# Designing a minibinder against a Bastillevirus membrane-bound protein

A tryptophan stands out on the strands that form this binding site, accompanied by a tyrosine and a phenylalanine and flanked by basic side chains. The target is a membrane-bound protein from Bastillevirus, possibly just one domain of it, and the binder is a helical miniprotein of 84 residues. However plausible, the structures and binding effects described here are computed, not measured.

Target sequence: MFTLYTFTYGALCKHDFDDAKSALTFMVAGVDAGDFTPASLWERTPEGSRVVFNRKELRDIYIKS

Starting binder: PSHREAHEILVRLANMVMEQGGVSREEAERIFDTLISIAEQVAKSESIVEDIERKAREIYNGGVDAQDVLDLIIEVIALVEDNA

Predicted structure:
């Protein structure tokens, strides 16, 4: 499971996804629409969570999309 | 504080830092004390707390970039959510 953290009007929000590709598709669409600013993407496992893409990496992905 | 209360505190800190766009050294010290205290409360291992302490010191010594502070707050939010 993956969690995308975003800021919408300065408020932290989170969105859950089954896979990273779904999370990135949502991120690109939301940033393109002006709906939020991406903060980071995390993978969640029973052992704990790991950052997959930080803020800069998400911005780079959006720019190249 | 409870996991719910800790989560609320952390979200308010993240929103505050995002809105301000900057963090003083004094604010950063208070934020880091809060982050470390919450991490000690919820983390399952000392190594997780030690990593958060190390990152806080690196940010403090590196001139306290607001985006770095925000990233660390979110790390502790994720930790609390994992251990709720």

Initially, binder helix 1 lies against target F7, A11 and L12, while helix 4 runs from target R55 past F7, Y5 and W42 to K14, R44 and S49. Each trial mutates the best binder so far, called the incumbent, and is compared with it.

## Helix 1 and the near end of helix 4

Q: In your opinion, does N15->S + L70->Y push the binder's affinity up or down?

A: Far down, by prediction. In helix 1, N15 touches target A11 and hydrogen-bonds to the backbone of target L12; in helix 4, L70 rests on target F7. The variant cannot be placed reliably. Serine may be too short or tyrosine too bulky, but this trial cannot separate them.

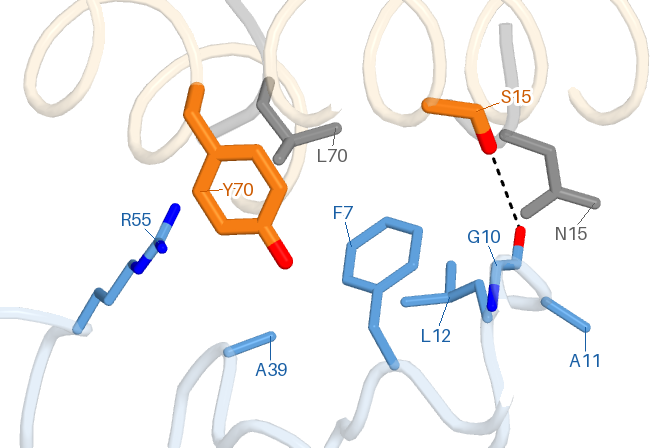
N15->S + L70->Y near target F7, A11, L12 and R55, with old side chains gray, new ones orange and target residues blue. Here and below, any dashes link polar atoms that lie close in one sampled model; the text follows the consensus of the predictions, so the two can differ.

Q: Suppose L70->Q were present. Would this become a poorer binder?

A: No, a better one is predicted, and the mutation is carried forward. Q70 still lies on target F7 and hydrogen-bonds to target R55, which binder Q67 ceases to do. Binder D71 gains a salt bridge to that arginine, M18 reaches target G10, and I74 replaces V11 against target L12. Glutamine seems suited to this border between an aromatic ring and a charge.

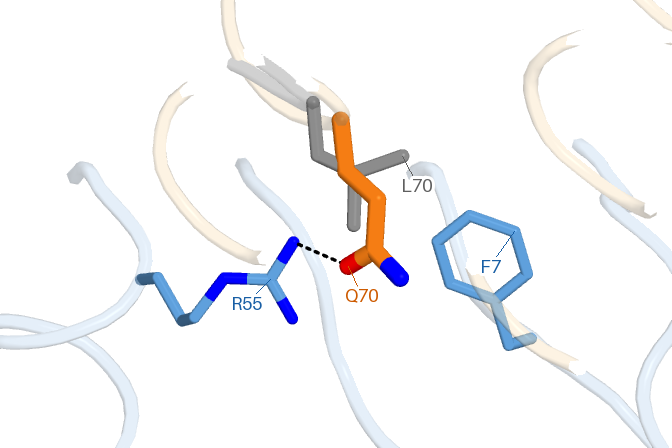
L70->Q beside target F7 and R55.

Q: Would the D71->W variant bind more weakly than the incumbent, or more strongly?

A: Much more weakly, the prediction suggests. D71 in helix 4 pairs with target R55, whereas with tryptophan no dependable complex emerges. A large neutral ring probably fits poorly where a small acid meets the target's basic helix.

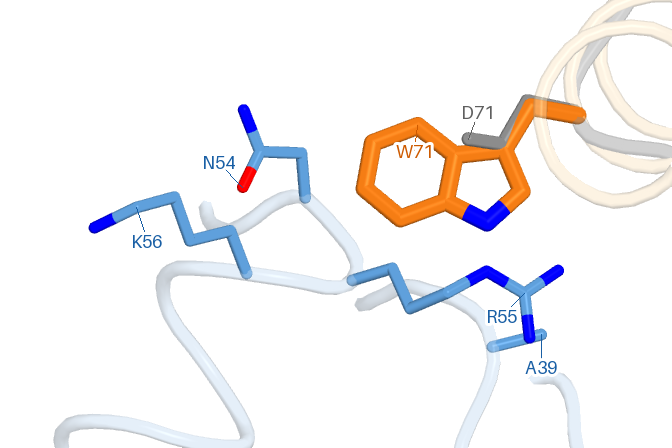
D71->W laid onto the earlier pose, near target A39, N54, R55 and K56.

## The tryptophan contact and outlying helix 2

Q: What is your estimate: does A78->L improve, impair or maintain binding?

A: It is predicted to impair binding severely. A78 in helix 4 sits against target W42, and leucine also reaches target Y5, R44 and S49. However, binder D71 loses its salt bridge, I74 leaves target F7 and meets W42, and D82 leaves target G48. Leucine may be too long to fit without displacing the helix.

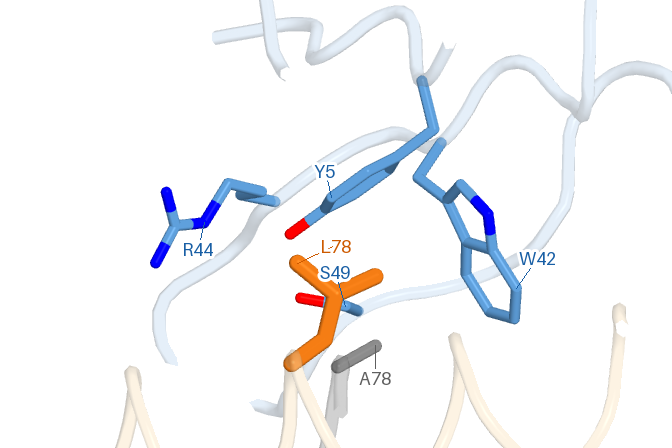
A78->L among target Y5, W42, R44 and S49.

Q: Does Q41->R bring about stronger binding than the incumbent's?

A: No, predicted binding weakens. Neither side chain at this helix 2 position keeps in touch with the target, so the contacts do not explain the loss.

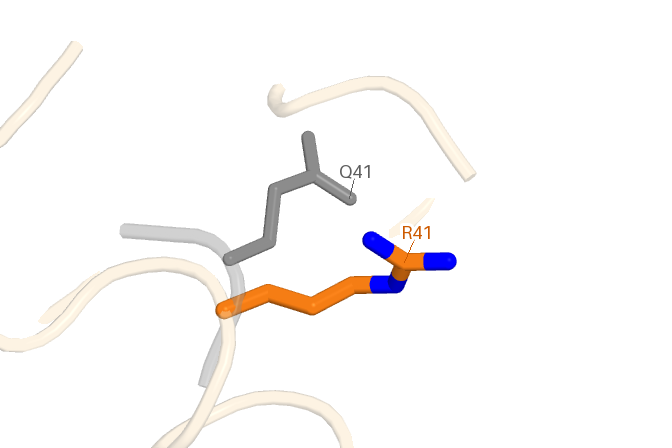
Q41->R, with no target residue close enough to draw.

## Around target F7 and L12

Q: Is it fair to say that the N15->M variant outperforms the incumbent?

A: No, it is predicted to underperform badly. Methionine lacks the amide with which binder N15 bonds to the backbone of target L12, and the variant finds no convincing placement. That hydrogen bond plausibly anchors helix 1.

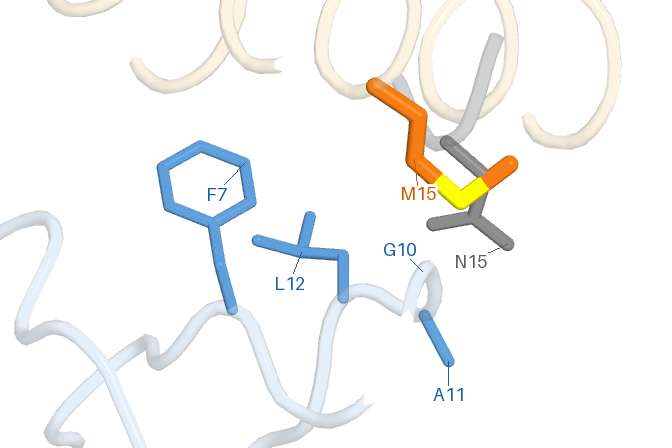
N15->M near target F7, G10, A11 and L12.

Q: Which way would you say Q67->D + Q70->Y moves affinity?

A: Sharply down, as modelled. Both helix 4 glutamines contact target R55, and Q70 also touches target F7; the variant has no trustworthy binding geometry. Both trials containing Y70 fare badly, which casts suspicion on its bulk, although neither isolates it.

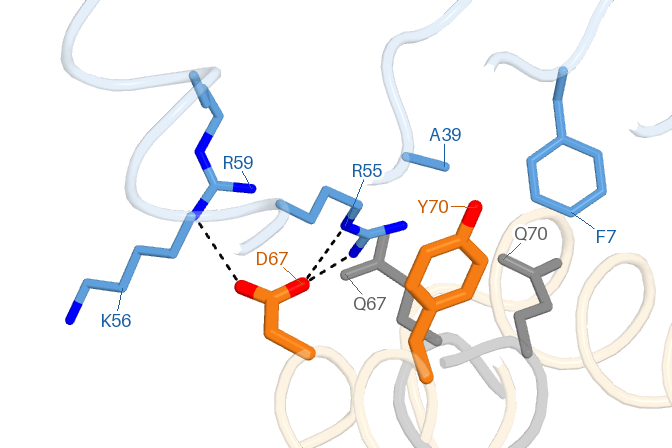
Q67->D + Q70->Y near target F7, R55, K56 and R59.

Q: Suppose the binder carried Q70->E. Would it bind more poorly?

A: Yes, poorer binding is predicted. E70 keeps the contact with target F7 and turns the hydrogen bond to target R55 into a salt bridge, while binder M18 loses target G10. Partly burying a charge beside the ring may cost more than the bridge repays.

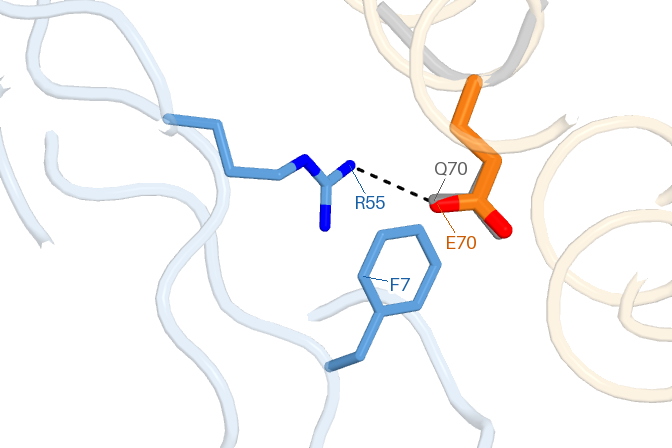
Q70->E beside target F7 and R55.

## The far end of helix 4, and helix 2

Q: Would the E81->R variant be a weaker or a stronger binder than the incumbent?

A: Far weaker, according to the prediction. Binder E81 hydrogen-bonds to target Y5 and forms salt bridges with target K14 and R44. With arginine the binder's position becomes uncertain, probably because a positive charge now faces a positive patch.

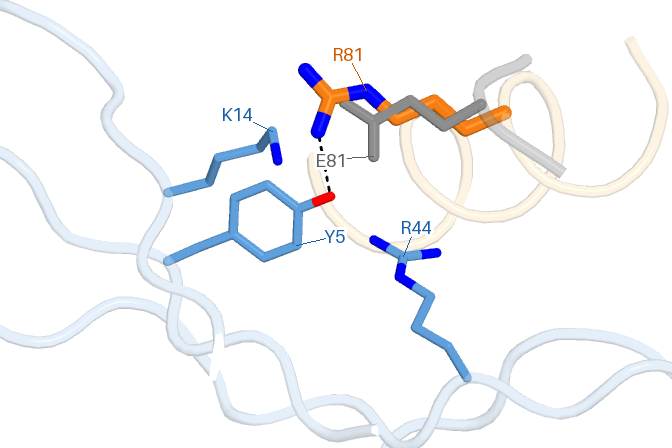
E81->R near target Y5, K14 and R44.

Q: Would you expect D82->N to improve, impair or maintain binding?

A: It impairs computed binding. Binder D82 pairs with target R44, touches G48 and hydrogen-bonds to both the backbone and side chain of target S49. N82 holds no lasting contact, and the binder sits differently. Since the two side chains are similar in size, charge appears to be what matters.

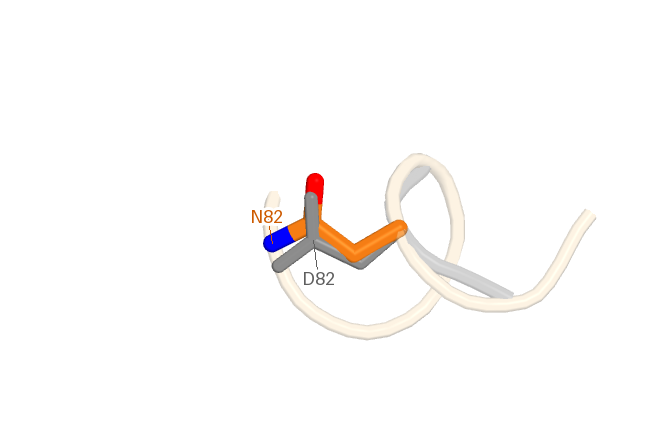
D82->N, with the old binder laid onto the new pose and no target residue near enough to draw.

Q: Does E40->R make binding stronger than the incumbent's?

A: No, predicted binding is about the same, and the incumbent stays. This helix 2 position has no persistent target contact before or after, which may be why it tolerates charge reversal.

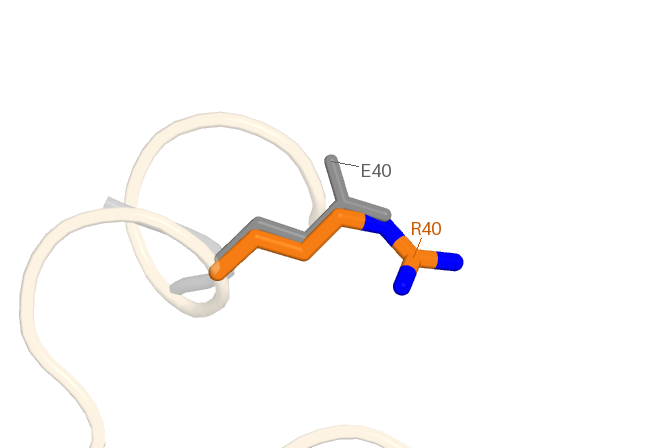
E40->R, with no target residue within drawing range.

Q: Is it accurate to say that the E81->N variant binds better than the incumbent?

A: No, it is modelled to bind worse. N81 retains none of glutamate's links to target Y5, K14 and R44, and the binder adopts another pose. A shorter, neutral side chain apparently cannot hold this basic patch.

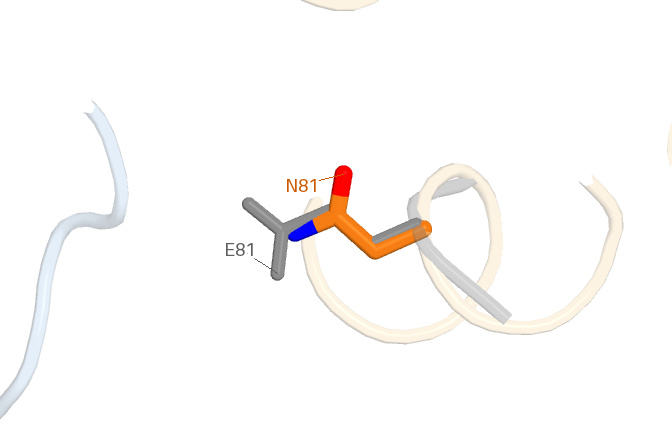
E81->N, with the old binder laid onto the new pose and no target residue close enough to show.

## Facing target Y5 and W42

Q: What is your view: does E19->P + A78->H send affinity up or down?

A: Steeply down, by prediction. Binder E19 has no stable target contact and A78 touches target W42; the variant yields no reliable arrangement. Proline could disrupt helix 1 and histidine could crowd the tryptophan, but neither can be blamed individually.

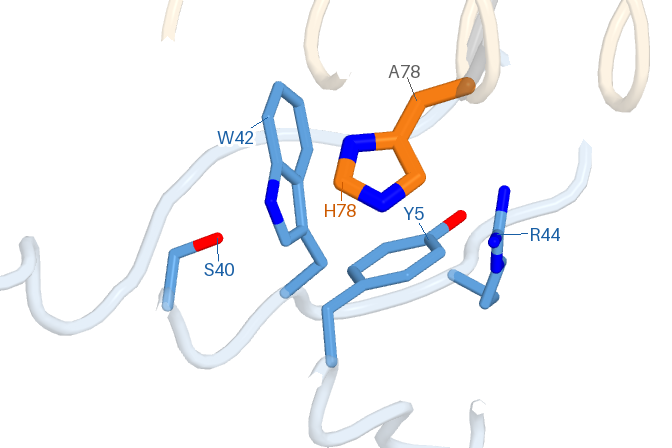
A78->H laid onto the earlier pose, near target Y5, S40, W42 and R44.

Q: Suppose A78->V were introduced. Would the binder be poorer for it?

A: No, it is predicted to be far better, and it becomes the incumbent. V78 keeps the contact with target W42 and adds target Y5, with nothing lost elsewhere. Compact, branched valine seems to fill a space that alanine leaves open and leucine overfills.

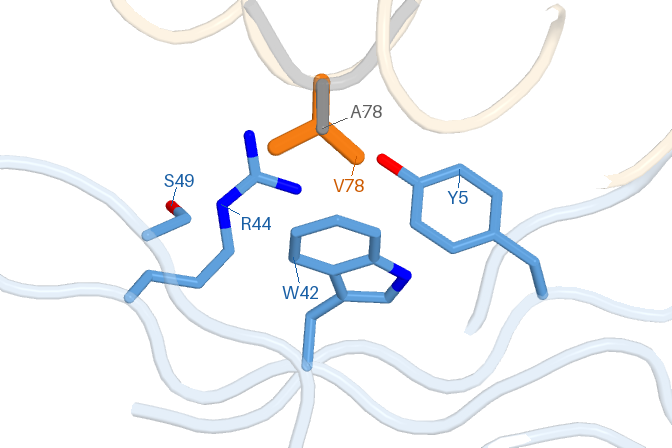
A78->V among target Y5, W42, R44 and S49.

## The basic patches and the surface between them

Q: Would the M18->E + Q67->E variant bind less tightly than the incumbent, or more tightly?

A: More tightly, as computed, so both mutations are kept. In helix 1, E18 retains methionine's contact with target F7, gives up G10 and forms a salt bridge with target R55. Where Q67 only leans on that arginine, E67 bridges target R55 and R59 and touches K56. Binder D65 and D68 also pair with target K56, although D71 loses its salt bridge, and V11 replaces I74 against target L12. Added negative charge probably complements the basic helix, but the credit belongs to the pair.

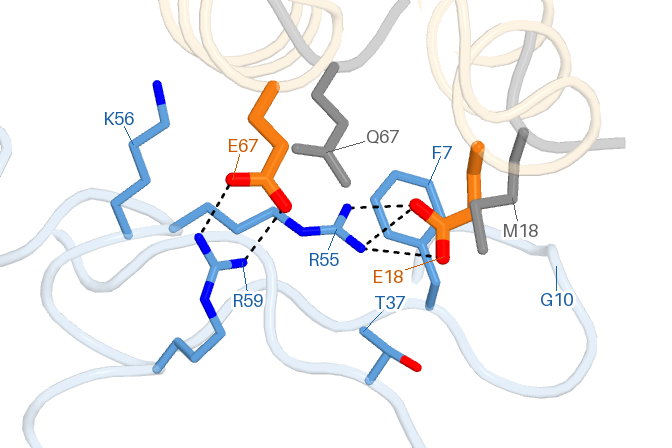
M18->E + Q67->E near target F7, G10, R55, K56 and R59.

Q: By your estimate, does E81->D improve, impair or maintain binding?

A: It is expected to impair it. D81 keeps the salt bridge to target K14 but misses target Y5 and R44. Among other shifts, binder E18 and D65 lose their salt bridges while D71 regains its own. Position 81 seems to need reach as well as charge.

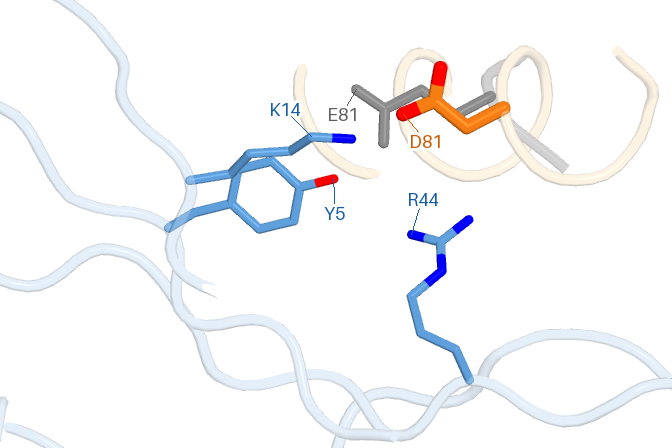
E81->D near target Y5, K14 and R44.

Q: Does D71->V lead to stronger binding than the incumbent's?

A: No, modelled binding weakens greatly. In this incumbent, D71 hydrogen-bonds to the backbone of target R55. Valine makes no sustained contact, and binder E67 loses its salt bridge to target R55 and its packing against K56. A small polar anchor here may help seat the neighboring turn of helix 4.

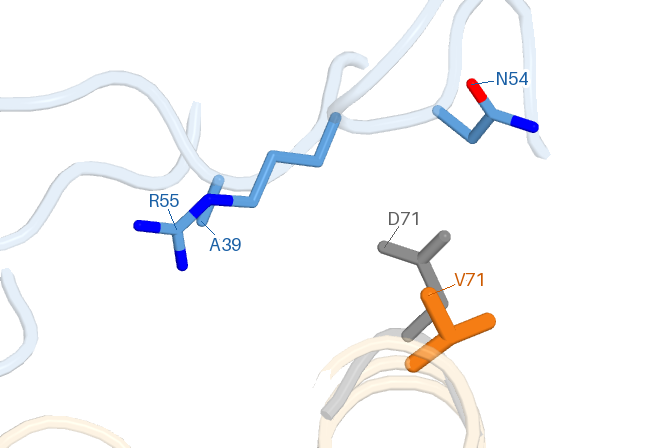
D71->V near target A39, N54 and R55.

Q: Is it true that the E67->D variant outperforms the incumbent?

A: No, predicted performance is on par, so E67 stays. Aspartate still bridges target R55 and R59 and touches K56. Binder Q70 loses its hydrogen bond to target R55, while E18 gains one to target T37. The long, flexible basic side chains can presumably accommodate either acid.

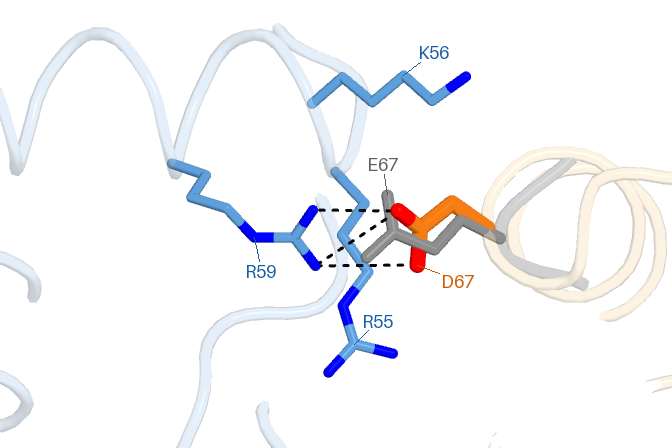
E67->D beside target R55, K56 and R59.

Q: In your judgment, does Q70->A + I74->D raise or lower affinity?

A: It lowers predicted affinity greatly. A70 only grazes target R55, giving up glutamine's hydrogen bond and its contact with target F7. D74 trades isoleucine's packing against target Y5 and F7 for a hydrogen bond to target S40. Binder N15 also loses target A11, and E67 its bridge to target R55. Uncovering the aromatic rings and putting a charge beside them is a likely cause, though neither mutation is tested alone.

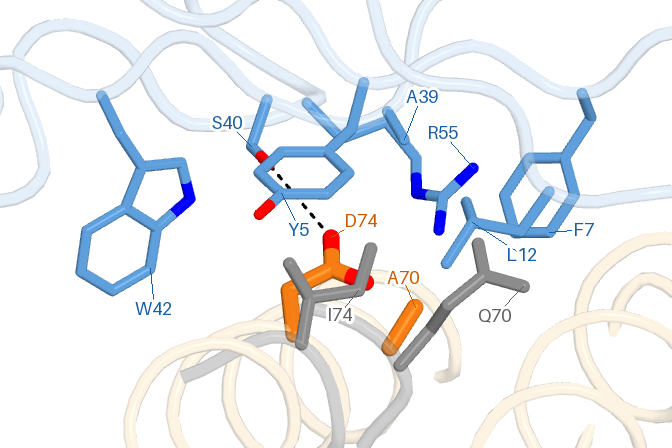
Q70->A + I74->D near target Y5, F7, S40, W42 and R55.

## The whole interface

The best design overall carries M18->E + Q67->E + L70->Q + A78->V. It is predicted to bind far better than the start, and its interface is modelled with confidence.

Final binder: PSHREAHEILVRLANMVEEQGGVSREEAERIFDTLISIAEQVAKSESIVEDIERKAREIYNGGVDAEDVQDLIIEVIVLVEDNA

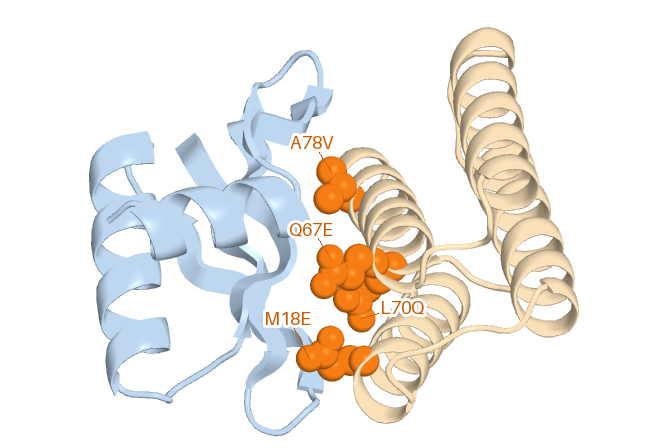
The final complex, with the target pale blue, the binder pale orange and side chains that differ from the start as orange spheres.

## What this target wants from a binder

The predictions favor a snug nonpolar center with acids on either side. Over target Y5, F7 and W42, they favor valine at binder position 78 and, less certainly, isoleucine at 74. At the edge of that surface, they favor neutral amides: Q70 between target F7 and R55, and N15 against the backbone of target L12.

Toward target K14, R44 and S49, the preferred binder residues are a full-length glutamate at 81 and aspartate at 82. Toward target R55, K56 and R59, they are D71 and acids at 18 and 67, whose benefit is seen only together; either acid serves at 67.

The predictions argue against side chains larger than valine at 78, neutralizing 81 or 82, shortening or reversing the acid at 81, hydrophobic replacements at 15 or 71, and glutamate or possibly tyrosine at 70. They also caution against valuing an added contact or salt bridge without checking what it displaces.